# Side-chain swaps in a nanobody against a gene transfer agent family protein

The nanobody covers a mostly helical surface, with a short stretch of loop, on a gene transfer agent family protein from Emcibacter. Aromatic and small aliphatic side chains lie there among arginines and acidic residues.

Target sequence: MRGREVRLTLDGRERLCVPSFRAIIEIEERLGGLVGLASRAADGDIGLREVSVILWATMDERPVFEDLGQMVLSAGLVNVMAAVRDLLAICLTGGGEPVLPGKS

Starting nanobody: QVQLQESGGGLVQAGGSLRLSCAASGSSFSFYRFDWDRQAPGKQRELVATILSNGRTNYADSVKGRFTISRDNAKNTVYLQMNSLKPEDTAVYYCNAKDEADLFGGESYWGQGTQVTVSS

Co-folded model of the target and the binder:
Amino acid sequence: MRGREVRLTLDGRERLCVPSFRAIIEIEERLGGLVGLASRAADGDIGLREVSVILWATMDERPVFEDLGQMVLSAGLVNVMAAVRDLLAICLTGGGEPVLPGKS
Amino acid sequence: QVQLQESGGGLVQAGGSLRLSCAASGSSFSFYRFDWDRQAPGKQRELVATILSNGRTNYADSVKGRFTISRDNAKNTVYLQMNSLKPEDTAVYYCNAKDEADLFGGESYWGQGTQVTVSS
Repeated sequence: MRGREVRLTLDGRERLCVPSFRAIIEIEERLGGLVGLASRAADGDIGLREVSVILWATMDERPVFEDLGQMVLSAGLVNVMAAVRDLLAICLTGGGEPVLPGKS
Repeated sequence: QVQLQESGGGLVQAGGSLRLSCAASGSSFSFYRFDWDRQAPGKQRELVATILSNGRTNYADSVKGRFTISRDNAKNTVYLQMNSLKPEDTAVYYCNAKDEADLFGGESYWGQGTQVTVSS
């Protein structure tokens, strides 16, 4: 197990997202640096395009991009945002418990 | 950013077959849609076939049933299998890549083209 997976329901089906290294690179190439993007996501400062790109890049079974955008609209952007924040958090922490010199 | 190089063109008799290859460089291959276009002398470039990142394909009516587009993500290569070739298929064939997430006219990347000539 290399990192945590995120699951969400879109269009009546459970979808699996895995923020692999390649997916993260693709996200950064399109949306900018991961740390800044995660900060904007935490503040709710990302929109449909960003949400769709993050989900699309991490999905194991990728729909056509425009179809994914419609699925996100149908599910409601707010309802999808929790999964997006979880994905970005996994990217920042490496998908596991942090190993820090201090206490949690 | 992706660089494309086509190969596999040549001279073939009507009824024959050719397989075109489009080798792509860059890390984004698996996220791009690819098109094969062709341009015959004195004509506008026309779309021949499309393959999306998820493998879904689409074809121009003039080539349906004869041409097959495919992709090999492990080799970063797109193919066009052309069967039952006709003289009207004579053209320069171009490979084109576009970021599938760019709905509003982002950059397209083109190869230099490969000549296909079908003799009667």

All structures and binding outcomes here are computed, and none is measured. Numbering is sequential along each chain and follows no antibody scheme. Each mutant is compared with the parent sequence, meaning the best design so far.

## Mutant 1: A101V

Once A101V is in the sequence, predicted affinity is higher. In CDR3, Ala101 rests against target Trp56 and Phe65. Valine keeps both and reaches target Val53, probably filling this hydrophobic patch better. Binder Ser53 also gains contact with target Trp56. The swap is kept.

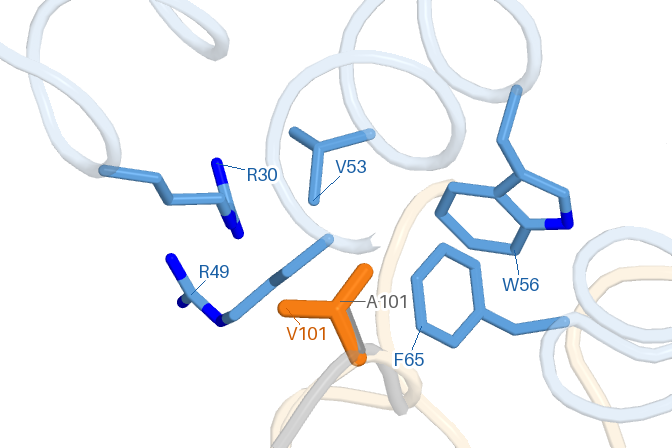
A101V near target Val53, Trp56 and Phe65, with the old side chain gray, the new one orange and target residues blue. Here and below, any dashes link polar atoms that lie close in one sampled model; a bond that most other predictions lack is treated as absent in the text.

## Mutant 2: L52A

Modelled binding strength for L52A seems higher than for the parent sequence. In CDR2, Leu52 lies against target Val64, which alanine only grazes. Binder Glu100 now meets target Val64 and Phe65 and hydrogen bonds to the latter's backbone, so trimming the leucine may give CDR3 room to settle. Ala52 carries forward with Val101.

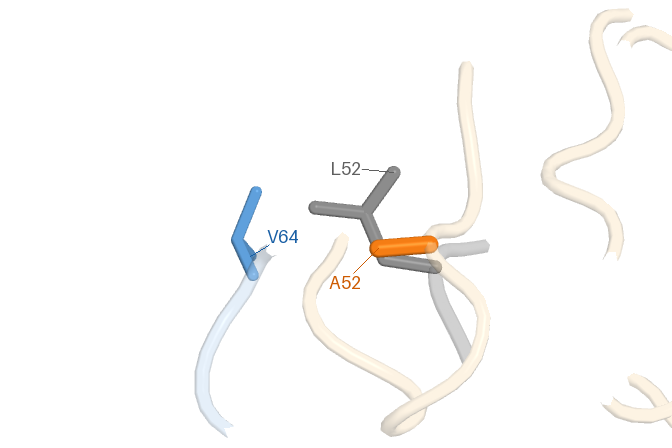
L52A beside target Val64.

## Mutant 3: D99W

The D99W mutant is predicted to bind far less avidly than the parent sequence. Asp99 in CDR3 forms a salt bridge with target Arg30, whereas tryptophan only leans on target Glu26 and Arg30. Binder Glu100 also loses target Val64. In this setting, packing apparently cannot replace the charge pair, and the swap is dropped.

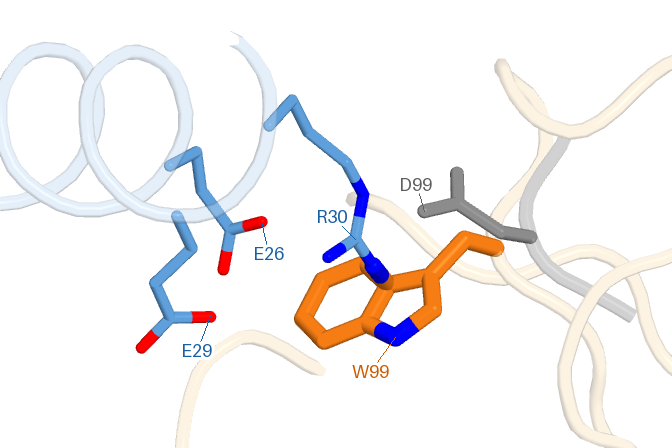
D99W with target Glu26, Glu29 and Arg30.

## Mutant 4: S30F

Entry note: S30F is computed to bind much less tightly than the parent sequence. In CDR1, Ser30 makes a backbone hydrogen bond to target Arg62. Phenylalanine loses it while spreading over target Arg22, Ala23, Glu26, Ala57 and Arg62. Contacts also shift at binder Phe31, Ser53 and Arg56, suggesting that the ring unsettles both CDR1 and CDR2. Ser30 stays.

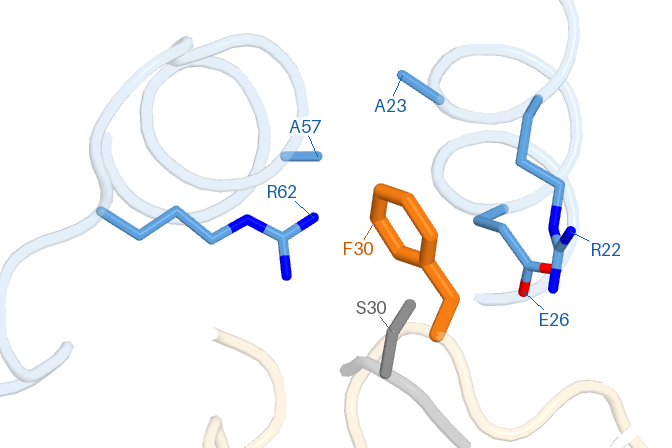
S30F among target Arg22, Ala23, Glu26, Ala57 and Arg62.

## Mutant 5: S28Q, D99F and L103P

With S28Q, D99F and L103P, the nanobody is expected to bind far less tightly than the parent sequence. The swaps alter a CDR1 hydrogen bond partner of target Glu26, remove the charge facing target Arg30, and replace a CDR3 leucine lying on target Phe65 and Glu66. No reliable pose emerges, so blame cannot be divided. None is kept.

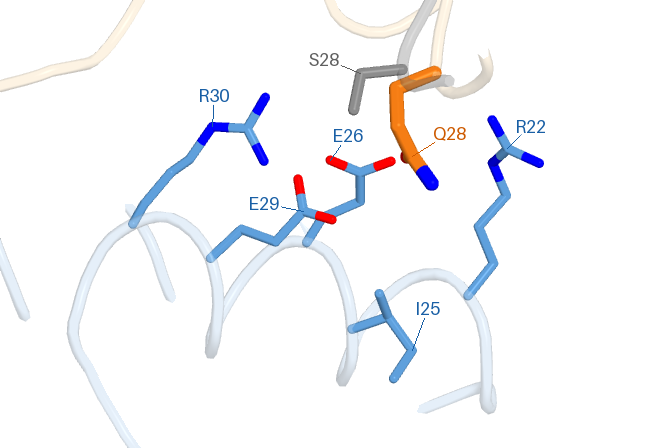
S28Q overlaid on the parent pose, near target Glu26 and Glu29.

## Mutant 6: F31M, S53A and E100F

Once F31M, S53A and E100F are in, predicted affinity is far lower. All three original residues touch target Trp56, and binder Glu100 also hydrogen bonds to the backbone of target Phe65. Disturbing them together may undo the packing around the tryptophan, although the mutant's placement is uncertain. All are discarded.

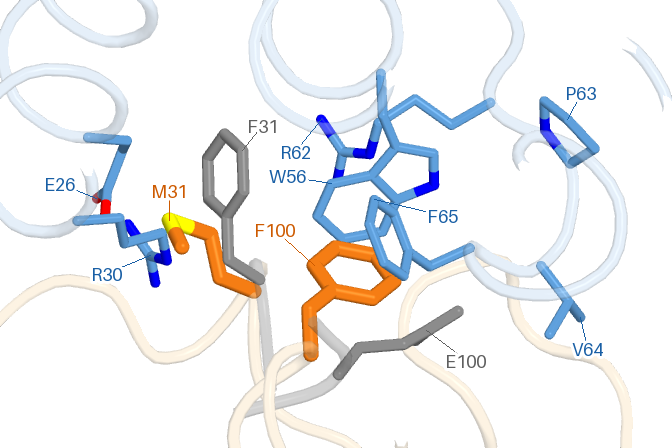
E100F and F31M overlaid on the parent pose, near target Trp56, Arg62 and Phe65.

## Mutant 7: S53L

Computed binding strength for S53L seems lower than for the parent sequence. Leucine keeps this CDR2 position against target Trp56, but binder Phe31 loses that ring, and binder Ser28 and Ser30 lose their hydrogen bonds to target Glu26 and Arg62. The extra bulk may displace CDR1, and serine stays.

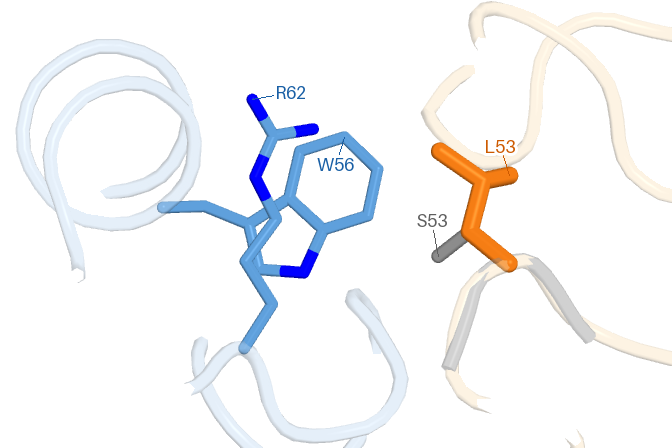
S53L beside target Trp56 and Arg62.

## Mutant 8: D99Q

The D99Q mutant is predicted to bind far less avidly than the parent sequence. Glutamine is polar but neutral and cannot keep the salt bridge to target Arg30. That loss is a plausible cause, though there is no dependable pose to check. The swap is dropped.

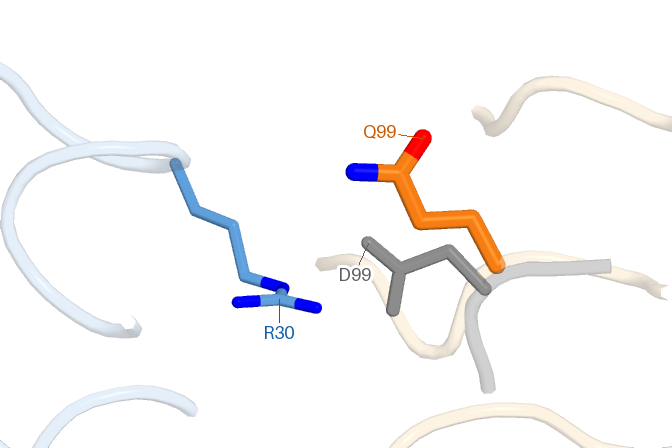
D99Q overlaid on the parent pose, beside target Arg30.

## Mutant 9: V101T

Entry note: V101T is modelled as binding less tightly than the parent sequence. Threonine keeps valine's packing partners and adds hydrogen bonds to target Arg30 and Arg49. However, binder Ser30 loses its bond to target Arg62, and binder Glu100 leaves target Val64. The new bonds may not repay burying a hydroxyl in a hydrophobic patch. Valine stays.

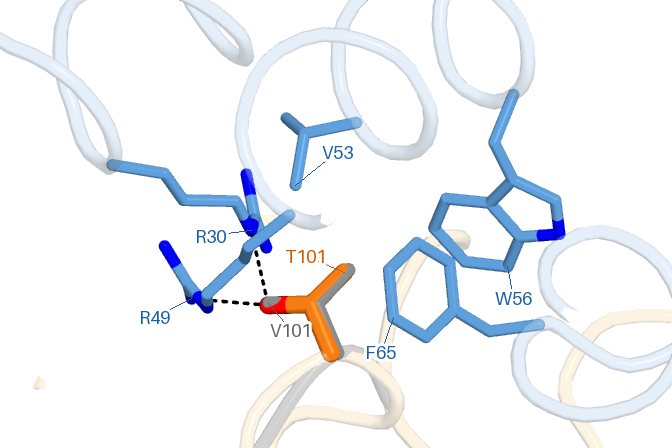
V101T among target Arg30, Arg49, Val53, Trp56 and Phe65.

## Mutant 10: S30W, R56K and V101G

The S30W, R56K and V101G mutant is expected to bind much less tightly than the parent sequence. Tryptophan adds bulk near target Arg62, lysine replaces the CDR2 arginine paired with target Asp67, and glycine strips the side chain from the hydrophobic patch. Any could contribute, and the complex is too uncertain to say which. None carries forward.

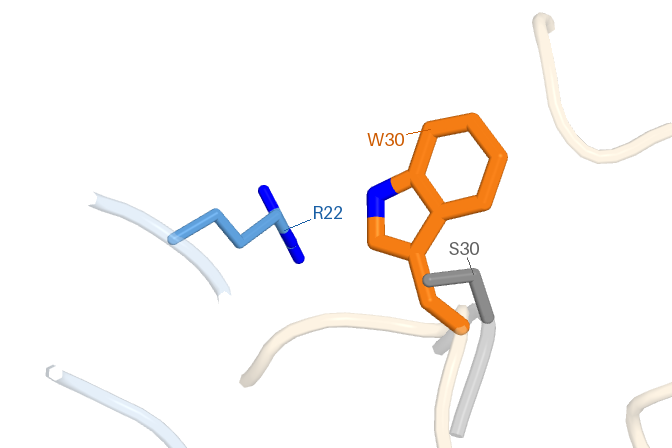
S30W overlaid on the parent pose, beside target Arg22.

## Mutant 11: N54D

Once N54D is in the sequence, computed affinity is far lower. Asn54 in CDR2 hydrogen bonds to the backbone of target Arg62. Aspartate has a similar shape but adds a charge and lacks the amide donor, which may explain why no clear pose forms. Asparagine stays.

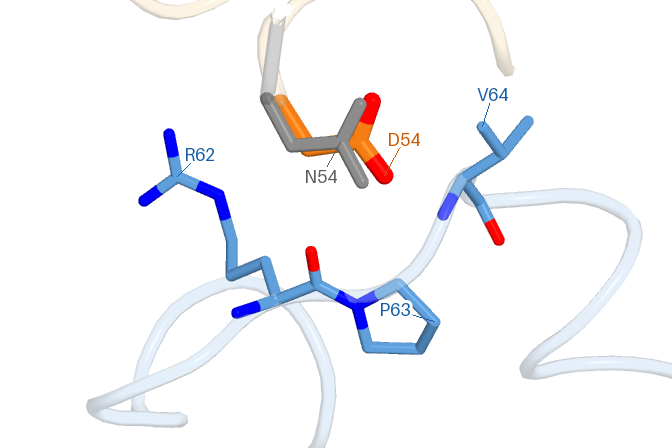
N54D overlaid on the parent pose, near target Arg62, Pro63 and Val64.

## Mutant 12: S30F, D99W and V101P

Predicted binding strength with S30F, D99W and V101P seems higher than for the parent sequence. This time binder Phe30 retains the backbone hydrogen bond to target Arg62 while lying against it and target Arg22. Binder Trp99 trades the salt bridge for a hydrogen bond to target Glu26 and packing with target Arg30 and Val53. Proline covers the same patch as valine. Binder Tyr32 and Ser53 gain hydrogen bonds to target Arg30 and Arg62, respectively.

S30F and D99W each fare badly alone. Proline may shape CDR3 so that both rings fit, but V101P is not tried alone, so credit belongs to the combination. All three enter the parent sequence.

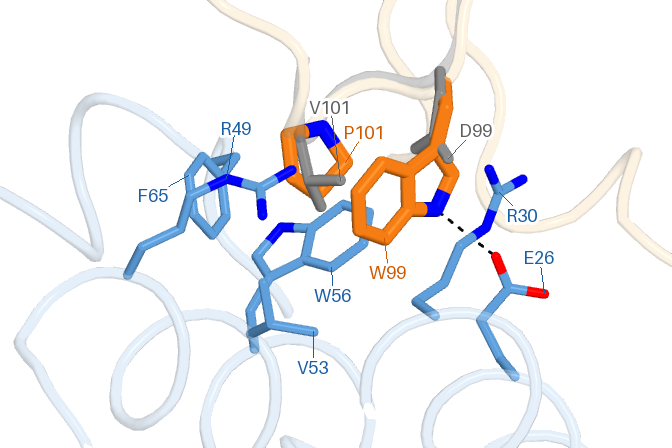
V101P and D99W with target Glu26, Arg30, Val53, Trp56 and Phe65.

## Mutant 13: P101L

The P101L mutant is predicted to bind far less avidly than the parent sequence. Binder Pro101 sits on target Val53, Trp56 and Phe65. Leucine is also hydrophobic but gives no trustworthy pose, perhaps because it is too large or frees the loop. Proline stays.

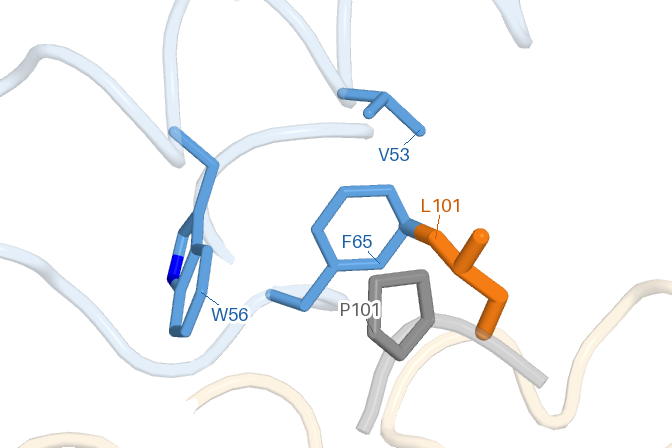
P101L near target Val53, Trp56 and Phe65.

## Mutant 14: S53I, N54Y and D102S

Entry note: the S53I, N54Y and D102S mutant is computed to bind much less tightly than the parent sequence. Bulky groups replace the CDR2 side chains that hydrogen bond to target Arg62, and CDR3 gives up the aspartate bridging to target Arg49. These polar links probably matter, but the new contacts are unresolved. The set is dropped.

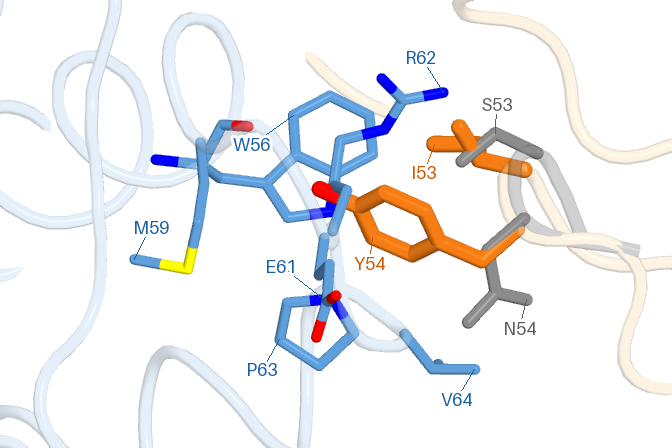
N54Y and S53I overlaid on the parent pose, near target Trp56, Arg62 and Pro63.

## Mutant 15: R33Q

The R33Q mutant is expected to bind far less tightly than the parent sequence. Arg33 in CDR1 has no lasting contact with the target, yet the mutant cannot be placed reliably. Contacts do not explain this result. The arginine may support the binder's own loops, and it stays.

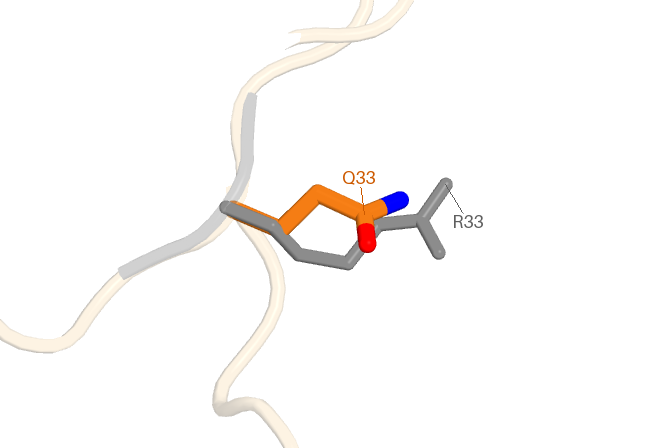
R33Q overlaid on the parent pose, with no target residue close enough to draw.

## Mutant 16: F104S

Once F104S is in the sequence, predicted affinity is about unchanged. Neither side chain at this CDR3 position touches the target consistently, which probably explains the tolerance. The parent sequence keeps Phe104.

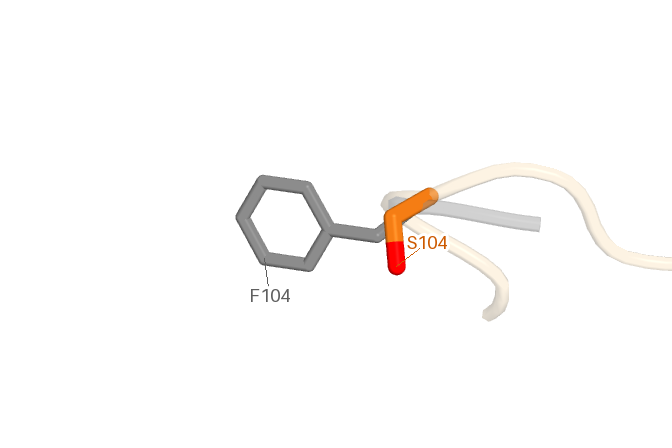
F104S, with no target residue close enough to draw.

## Mutant 17: F30R, W99D and P101A

Modelled binding strength with F30R, W99D and P101A seems far lower than for the parent sequence. Two swaps restore starting residues in CDR3, and the other puts a positive charge where phenylalanine meets target Arg22 and Arg62. Repulsion and lost packing are both plausible, but the pose is doubtful. None is kept.

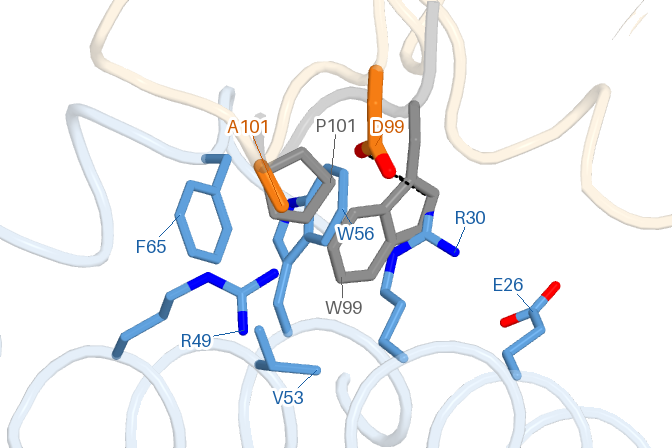
P101A and W99D with target Glu26, Arg30, Val53, Trp56 and Phe65.

## Mutant 18: P101N

The P101N mutant is predicted to bind far less avidly than the parent sequence. A polar amide replaces the rigid ring on target Val53, Trp56 and Phe65, and no convincing pose remains. Asparagine probably suits neither the patch nor the loop shape, and is dropped.

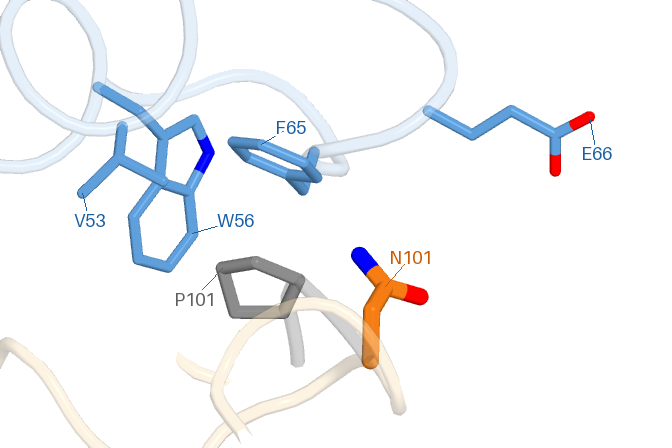
P101N near target Val53, Trp56, Phe65 and Glu66.

## What this surface asks of a binder

The best design is mutant 12, which carries S30F, L52A, D99W and A101P relative to the start and is predicted to bind far better than the starting nanobody.

Final sequence: QVQLQESGGGLVQAGGSLRLSCAASGSSFFFYRFDWDRQAPGKQRELVATIASNGRTNYADSVKGRFTISRDNAKNTVYLQMNSLKPEDTAVYYCNAKWEPDLFGGESYWGQGTQVTVSS

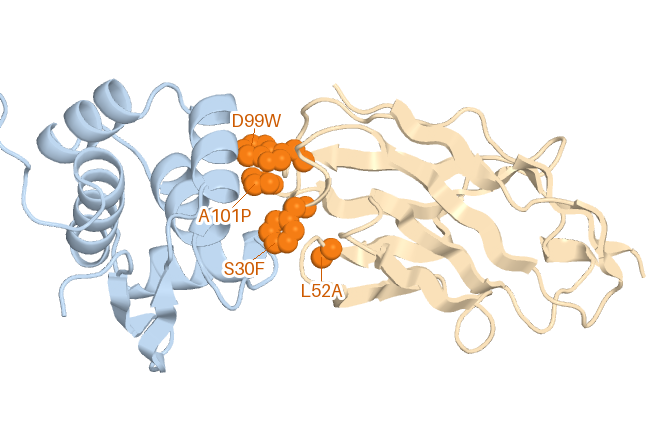
The whole final complex, with the target pale blue, the binder pale orange and side chains that differ from the start as orange spheres.

The predictions favor a compact, nonpolar residue at binder position 101, against target Val53, Trp56 and Phe65. Valine serves alongside binder Ser30 and Asp99, and proline with Phe30 and Trp99 does better as a set. Binder Phe31, Glu100 and Leu103 add packing around the target's aromatic rings, and alanine is preferred to leucine at binder position 52.

Around this core, the favored design keeps polar partners. Binder Ser28 meets target Glu26, binder Tyr32 meets target Arg30, and binder Ser53 and Asn54 hold target Arg62. Binder Arg56 and Asp102 form salt bridges with target Asp67 and Arg49.

On the binder, the predictions argue against leucine at 53, an acid at 54, leucine or polar residues at 101, and introducing Phe30 or Trp99 alone. They also favor keeping Arg33 despite its lack of steady contact, while Phe104 appears replaceable.